User: What surface does this antibody Fv cover on its target, an ANTAR domain-containing protein from Gammaproteobacteria?

Target: MTYRLVQNFSRRRALLISSDERTIATLGTTLGKLGLQVCQLPLENDRIRLPAEALDPKRDVLFLDGDLPFPLDEEYCARTLPPAPLIGLVGMEAPSRLKLLMQAGATSFIRKPVHGSSVFSALYLGINEYGKIQFLLQRSEQHERKRPQRRALIKAILEVMRIQAVDDEEAYQWLRRTSMQNRMNIEDFSQQLIEDPRLFLPEQLIRKTS

Starting design: VH: QVQLQESGPGLVAPSQSLSITCTVSGFSLDLYQVNWVRQPPGKGLEWLGMISSSGKTVYNSALKSRLSISKDNSKSQVFLKMNSLHTDDTARYYCARRLFGIILYWGQGTTVTVSS VL: DIVLTQSPASLSASVGETVTITCRASGNIGIYLAWYQQKQGKSPQLLVYYAKYLADGVPSRFSGSGSGTQYSLKINSLQPDDFGSYYCQHNYNIPTTFGGGTKLEIK

Modelled complex:
């Protein structure tokens, strides 16, 4: 499983969140030349309501002006990742503004005043770092869901190896064969076996009780 | 029906070798391990060794240098060989089926007497 | 190797009595203890497996208990057919070992 870098950004939608007219004009021109659809999001009281369901991380990229007060809802700042790649626009030196962009999940930055020469590199870094983090988070989440089941299988293999004096290959083959005979996946069978080793026994040994 | 039956020489001279055949029926040697146990006259049970479904063997450490266990899955037979016999090896010899720590089925045993 | 110490070595009892035989393991064997009955001239017969479960056909007057290192076989209301030898065996790993046995005799 390999992560592939994105190098062509045409047909993506760039969403500009800024009140700085010069910045919007320069970004709009440069992003348009790169093939992106440019949309300026309207601001109400220097805020934007940005529904996560309206965004597609494969289609959209956000440009957030760090000079805006409270640019996104606090709920979005608590996310590990924003709902789409986020590129920060950094104005005058203000550590609190950089902190806000980082907390919002920006993966790249462009310093204001925006120069067209920096826009491609910011896109390249911003989109690809977002994709890398998203990939790693998805792999981590999948790993945590299967972790208890893998532990049960390992315990069952060790138990069979100990009781039957067989190696790990033979123990695994016994577990696989027996789980298939019981129409169970090997991990669930292994968990039940650890809880009650009688599952491995011929039926004639199991005492039938109420 | 699961059955095991031992067949051995009965009387063997000291320093000679012992060969016992365990013939099994009602189960596959591909799925179960077979254990060997002996019992000297008037004494308790002593585990000798085992052969696993895959053919792996483990022996009683005190007897390991003199024991060999093998099998022929196609003939449903397990073989016990013991070299350099002593009169102390006089016993009833059993084969038994073991699965996941359970020994339910035993052969009837065969008596081997080691005497000049 | 795990050593099993079985006691008593011999026991005399009358029909109708209740007796208890004990087995102590030199190391933790969890549930993996079995009890066998052996009548004179016969092969051993499994009574109890995994410390407490009765093999098929074993009367309910037999019961096994214990875990870890201490185990007991209890026989309620002894019958004439219950006299003979009893052995514990661990099946925690290989080598598996037997206790020294208990000879149960009619008084």

Advisor: It covers two helical stretches and their adjoining loops, around Glu159 to Glu170 and Pro197 to Arg207. The structures and binding effects are all predictions and may be mistaken. Numbering is sequential along each chain. Binder residues are marked heavy or light, and unmarked ones are the target's.

User: Heavy Gln33 hydrogen-bonds to the Gln164 backbone, and heavy Ser52 grazes Glu170. Is predicted binding worse or better with heavy Q33N and S52N?

Advisor: Far worse, with no reliable pose. The shorter heavy Asn33 may not reach the backbone, though neither substitution is tested alone.

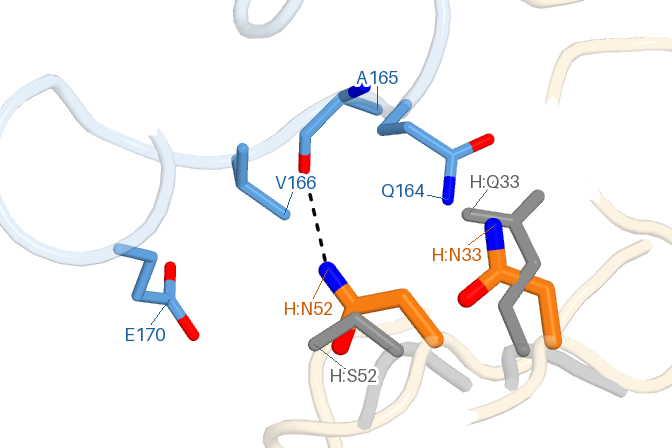
Heavy S52N and Q33N near Gln164, Ala165 and Glu170, with old side chains gray, new ones orange and target residues blue. Throughout, dashed lines are the polar contacts of just the one model drawn; the text follows the consensus of the predictions, so the two can differ.

User: Heavy Ser53 hydrogen-bonds to Glu170, light Asn93 brushes Arg162, and light Ile94 rests on Ala165. Would heavy S53T with light N93A and I94P be a gain or a loss?

Advisor: A predicted gain, giving a new running best. Light Ala93 packs against Arg162 and light Pro94 against Ala165, while heavy Thr53 only skims Glu170. Heavy Gln33 adds packing on Gln164, which loses its bond to the heavy Gly101 backbone. Proline may stiffen its loop, but the credit is shared.

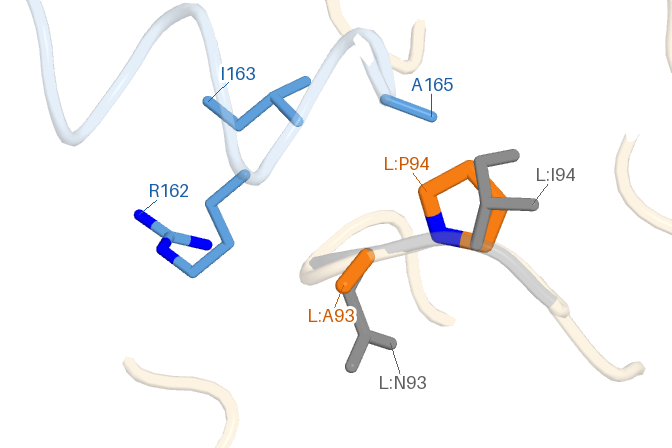
Light I94P and N93A beside Arg162, Ile163 and Ala165.

User: Heavy Phe100 lies against Val160, Ile163, Gln164, Trp174 and Phe200, while light Leu54 has no steady contact. Are heavy F100Y and light L54I favourable or unfavourable?

Advisor: Neither; they look neutral in the prediction and are not kept. Heavy Tyr100 trades Phe200 for Leu193 and Pro197, light Ile54 stays clear, and heavy Leu104 leaves Leu205. This largely hydrophobic pocket seems to accept either ring.

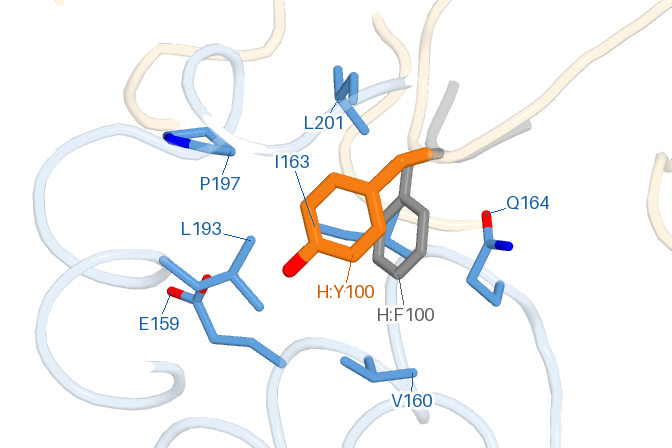
Heavy F100Y among Val160, Ile163, Gln164, Leu193 and Pro197.

User: Heavy Ser52 now grazes Gln164 and Val166, and light Gly30 makes no lasting contact. What is the expected outcome of heavy S52N with light G30E?

Advisor: Probably improved binding, and both join the running best. Heavy Asn52 hydrogen-bonds to the Ala165 backbone, perhaps outweighing light Glu30's like charge near Glu159 and light Pro94's lost packing on Ala165. This also points to heavy Q33N as the first trial's problem.

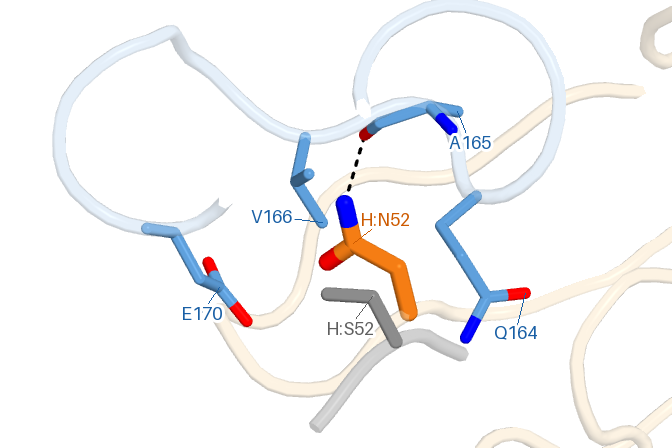
Heavy S52N beside Gln164, Ala165 and Val166.

User: Heavy Gln33 bonds to Gln164, heavy Ile102 touches Leu201, and light Ile31 touches Pro197. Is binding worse or better with heavy Q33N and I102L plus light I31K?

Advisor: Predicted to be much worse, and no dependable pose emerges. Heavy Q33N is again a suspect, though lysine may also suit the nonpolar Pro197 poorly.

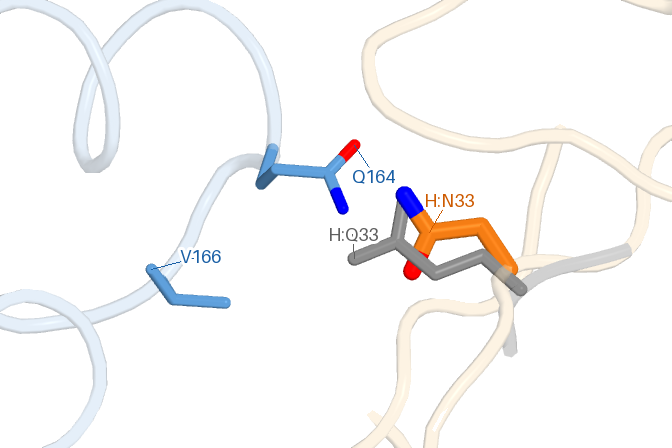
Heavy Q33N near Gln164 and Val166, with the variant laid onto the earlier design's pose.

User: Light Tyr53 leans on Arg198, and heavy Ile102 on Leu201. Would heavy I102L with light Y53H be a gain or a loss?

Advisor: A predicted loss, so the running best stands. Both new residues keep the same partners, leaving the drop unexplained by contacts.

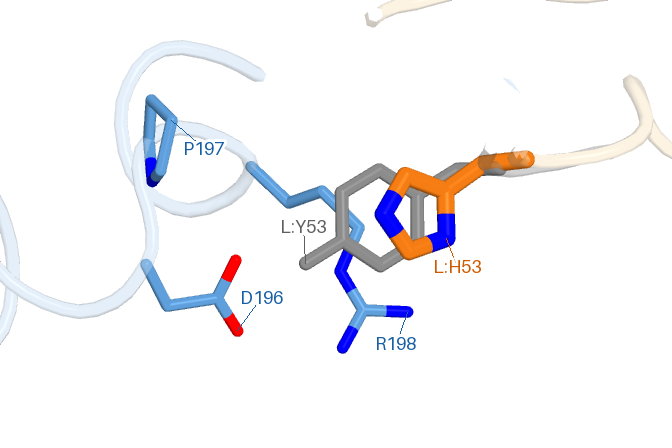
Light Y53H near Asp196, Pro197 and Arg198.

User: Heavy Leu99 sits against Pro202, and light Asn91 brushes Ile163. Are heavy L99D and light N91T favourable or unfavourable?

Advisor: Favourable in the prediction, and both are carried forward. Heavy Asp99 only skims Leu201 and Pro202, and light Thr91 still just brushes Ile163. The contacts offer no reason for the gain.

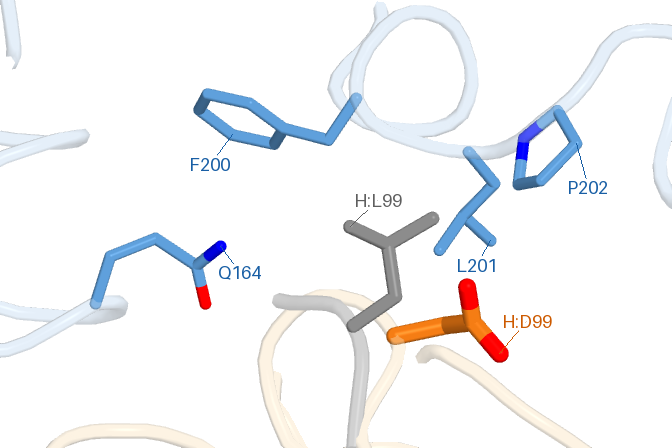
Heavy L99D near Phe200, Leu201 and Pro202.

User: Light Tyr53 still leans on Arg198, and light Asp56 has no steady partner. What is the expected outcome of light Y53S and D56E?

Advisor: Probably diminished binding, so neither stays. Light Ser53 hardly reaches Arg198, and light Glu56 merely grazes Gln204 and Leu205. Light Ile31 gains packing on Pro197, but light Lys52 brings positive charge near Arg198. That arginine may prefer a broad ring beside it.

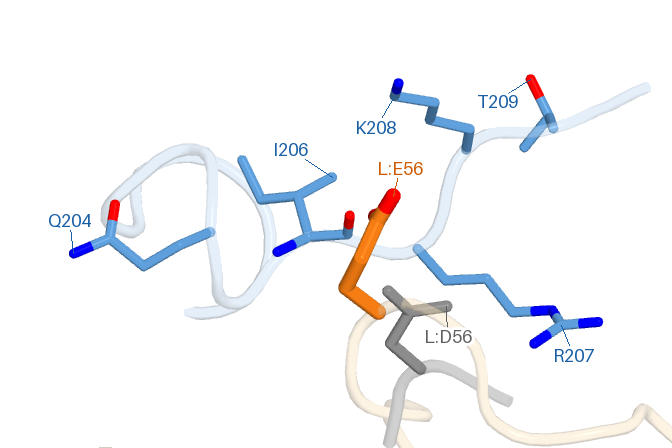
Light D56E near Gln204, Ile206 and Arg207.

User: Heavy Gln33 bonds to Gln164, heavy Met50 grazes Gln164 and Ala165, and heavy Phe100 fills its pocket. Is predicted binding worse or better with heavy Q33L, M50L and F100P?

Advisor: Far worse. Heavy Leu33 touches Gln164 without the hydrogen bond, heavy Leu50 loses contact, and heavy Pro100 reaches only Gln164 and Phe200. Heavy Arg98 also loses its bond to Gln164, and light Tyr49 leaves Leu205. Lost bonds and an underfilled pocket could both contribute.

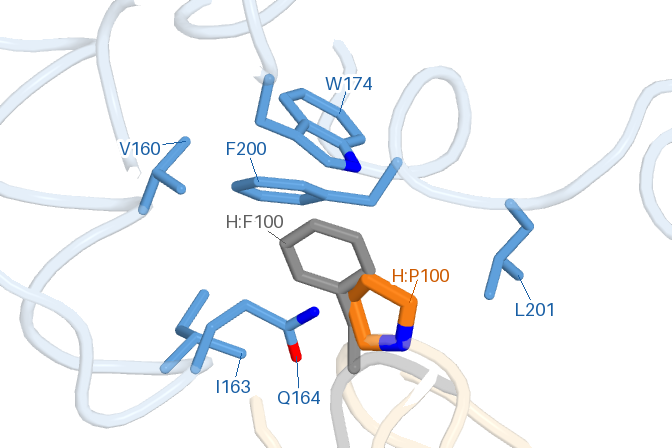
Heavy F100P amid Val160, Ile163, Gln164, Trp174 and Phe200.

User: Heavy Asp99 skims Leu201 and Pro202, light Tyr32 hydrogen-bonds to Glu159 and covers Ile163, and light Tyr53 meets Arg198. Would heavy D99N with light Y32R and Y53F be a gain or a loss?

Advisor: A large predicted loss. Heavy Asn99 packs against Pro202, light Phe53 against Arg198 and light Pro94 against Ile163, while heavy Thr53 loses the Glu170 bond it has in the running best. Light Arg32 forms a salt bridge with Glu159, but shifts from Ile163 to Pro197 and sits near Arg162. Repulsion may offset the bridge.

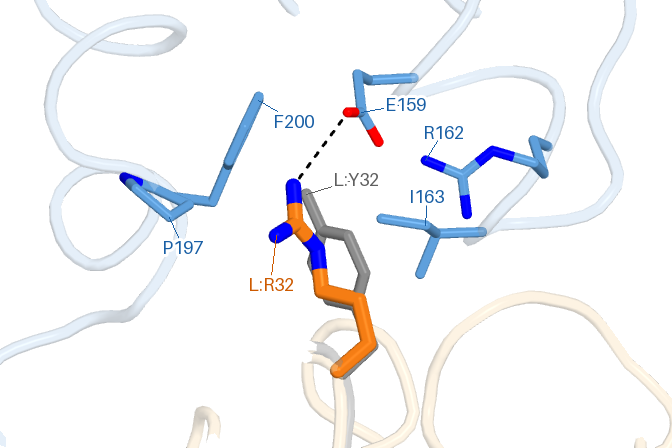
Light Y32R near Glu159, Arg162, Ile163 and Pro197.

User: Heavy Phe100 occupies the pocket, light Tyr49 spans Arg198, Leu201 and Leu205, and light Tyr92 lies along Arg162 with a backbone hydrogen bond. Are heavy F100T with light Y49V and Y92Q favourable or unfavourable?

Advisor: Strongly unfavourable in the prediction, with no trustworthy pose. Removing three rings at once probably strips too much packing, though their shares are unknown.

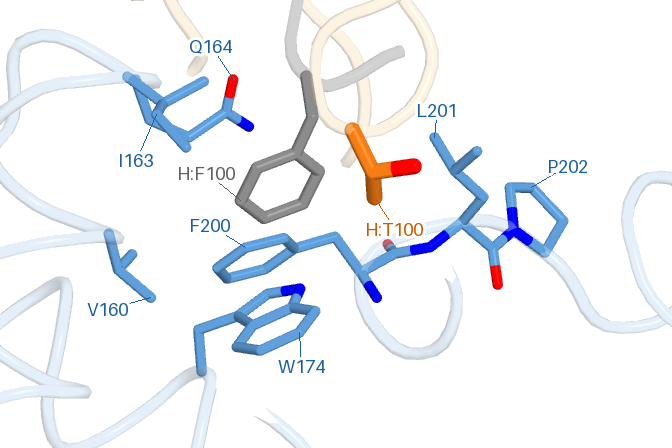
Heavy F100T near Val160, Ile163, Trp174 and Phe200, with the variant laid onto the earlier design's pose.

User: Heavy Thr53 bonds to Glu170, heavy Arg97 grazes Pro202, and light Thr91 brushes Ile163. What is the expected outcome of heavy T53S and R97G with light T91G?

Advisor: Probably much diminished binding. Heavy Ser53 keeps the bond, light Gly91 still brushes Ile163, and heavy Gly97 loses contact. Heavy Asp99 gains a bond to Gln164 and light Ile31 meets Pro197, but heavy Arg98 loses its bonds to Ile163 and Gln164. The glycines may loosen the loops that position it.

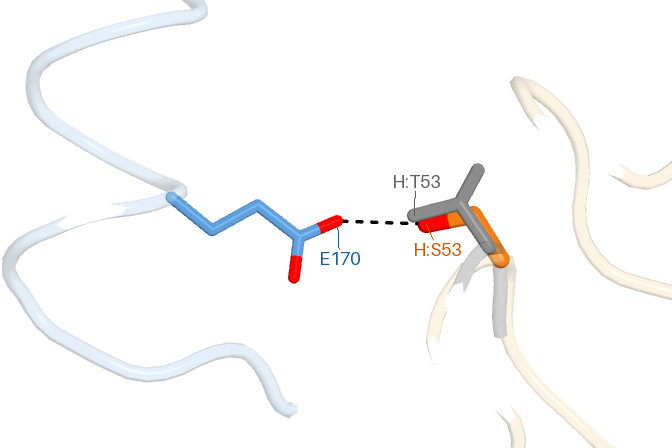
Heavy T53S beside Glu170.

User: Light Tyr32 engages Glu159 and Ile163, and light Tyr92 engages Arg162. Is binding worse or better with light Y32R and Y92R?

Advisor: Predicted to be far worse. Light Arg32 pairs with Glu159 but leaves Ile163, while light Arg92 preserves the old contacts. Both place positive charge near Arg162, again suggesting repulsion.

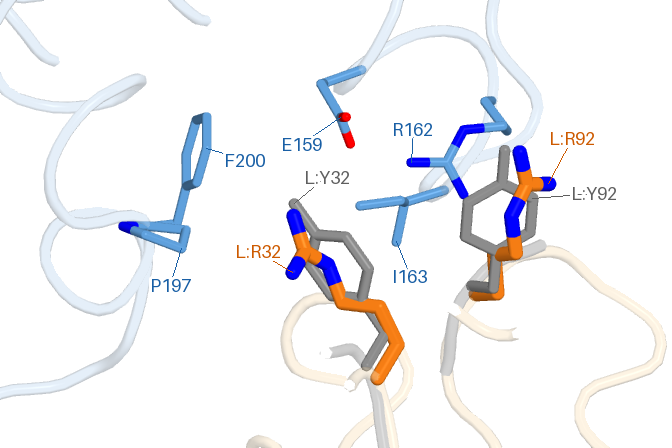
Light Y32R and Y92R around Glu159, Arg162 and Ile163.

User: Heavy Ser54 grazes Glu170, heavy Phe100 fills the pocket, and light Tyr50 covers Pro197, Arg198 and Leu201. Would heavy S54R and F100L with light Y50H be a gain or a loss?

Advisor: A large predicted loss. Heavy Arg54 forms a salt bridge with Glu170, and light His50 bonds to the Pro197 backbone but gives up Arg198 and Leu201. Heavy Leu100 misses Val160, and heavy Arg98 loses its Gln164 bond. The new polar contacts apparently cannot repay these losses.

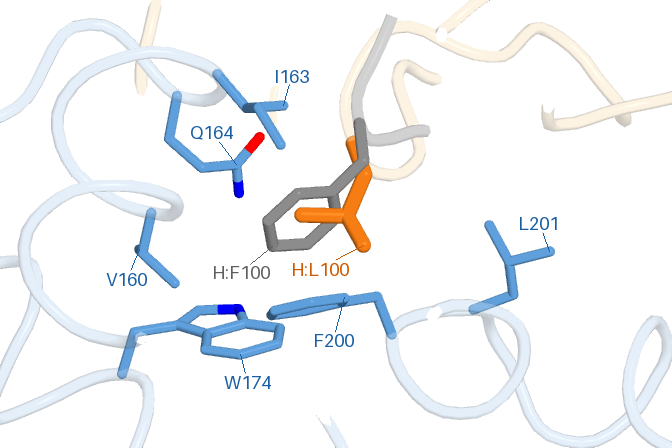
Heavy F100L among Val160, Ile163, Trp174 and Phe200.

User: Which design is best overall?

Advisor: The one with heavy S52N, S53T and L99D and light G30E, N91T, N93A and I94P. Its predicted binding is far better than the start's, with moderate confidence in the interface.

Final design: VH: QVQLQESGPGLVAPSQSLSITCTVSGFSLDLYQVNWVRQPPGKGLEWLGMINTSGKTVYNSALKSRLSISKDNSKSQVFLKMNSLHTDDTARYYCARRDFGIILYWGQGTTVTVSS VL: DIVLTQSPASLSASVGETVTITCRASGNIEIYLAWYQQKQGKSPQLLVYYAKYLADGVPSRFSGSGSGTQYSLKINSLQPDDFGSYYCQHTYAPPTTFGGGTKLEIK

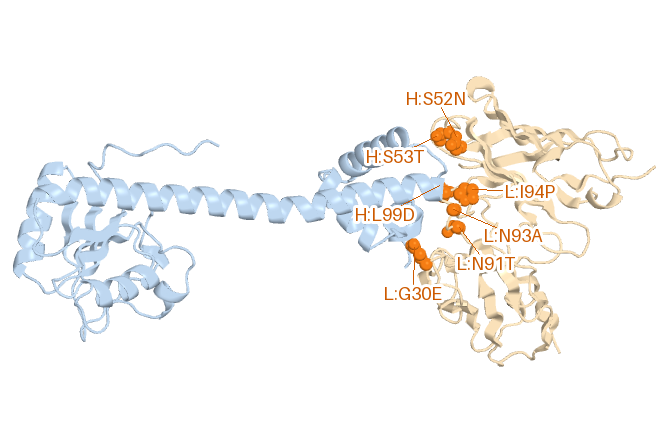
The final complex, target pale blue and binder pale orange, with side chains that differ from the start as orange spheres.

User: What does this target want from a binder?

Advisor: The predictions favor an aromatic ring at heavy 100, in the pocket lined by Val160, Ile163, Trp174 and Phe200. Beside it, they favor hydrogen bonds from heavy Gln33, Arg98 and Asn52 to the backbone from Ile163 to Ala165, and a small hydroxyl side chain at heavy 53 for Glu170. Light tyrosines 49, 50 and 53 cover the surface around Arg198, heavy Ile102 and Leu104 meet Leu201 and Leu205, and light tyrosines 32 and 92 engage Glu159, Arg162 and Ile163.

The predictions disfavor shortening heavy Gln33, shrinking those rings, putting glycine at heavy 97 and light 91, and adding positive charge near Arg162, even for a salt bridge. Since every trial combines substitutions, each single-position lesson remains an inference.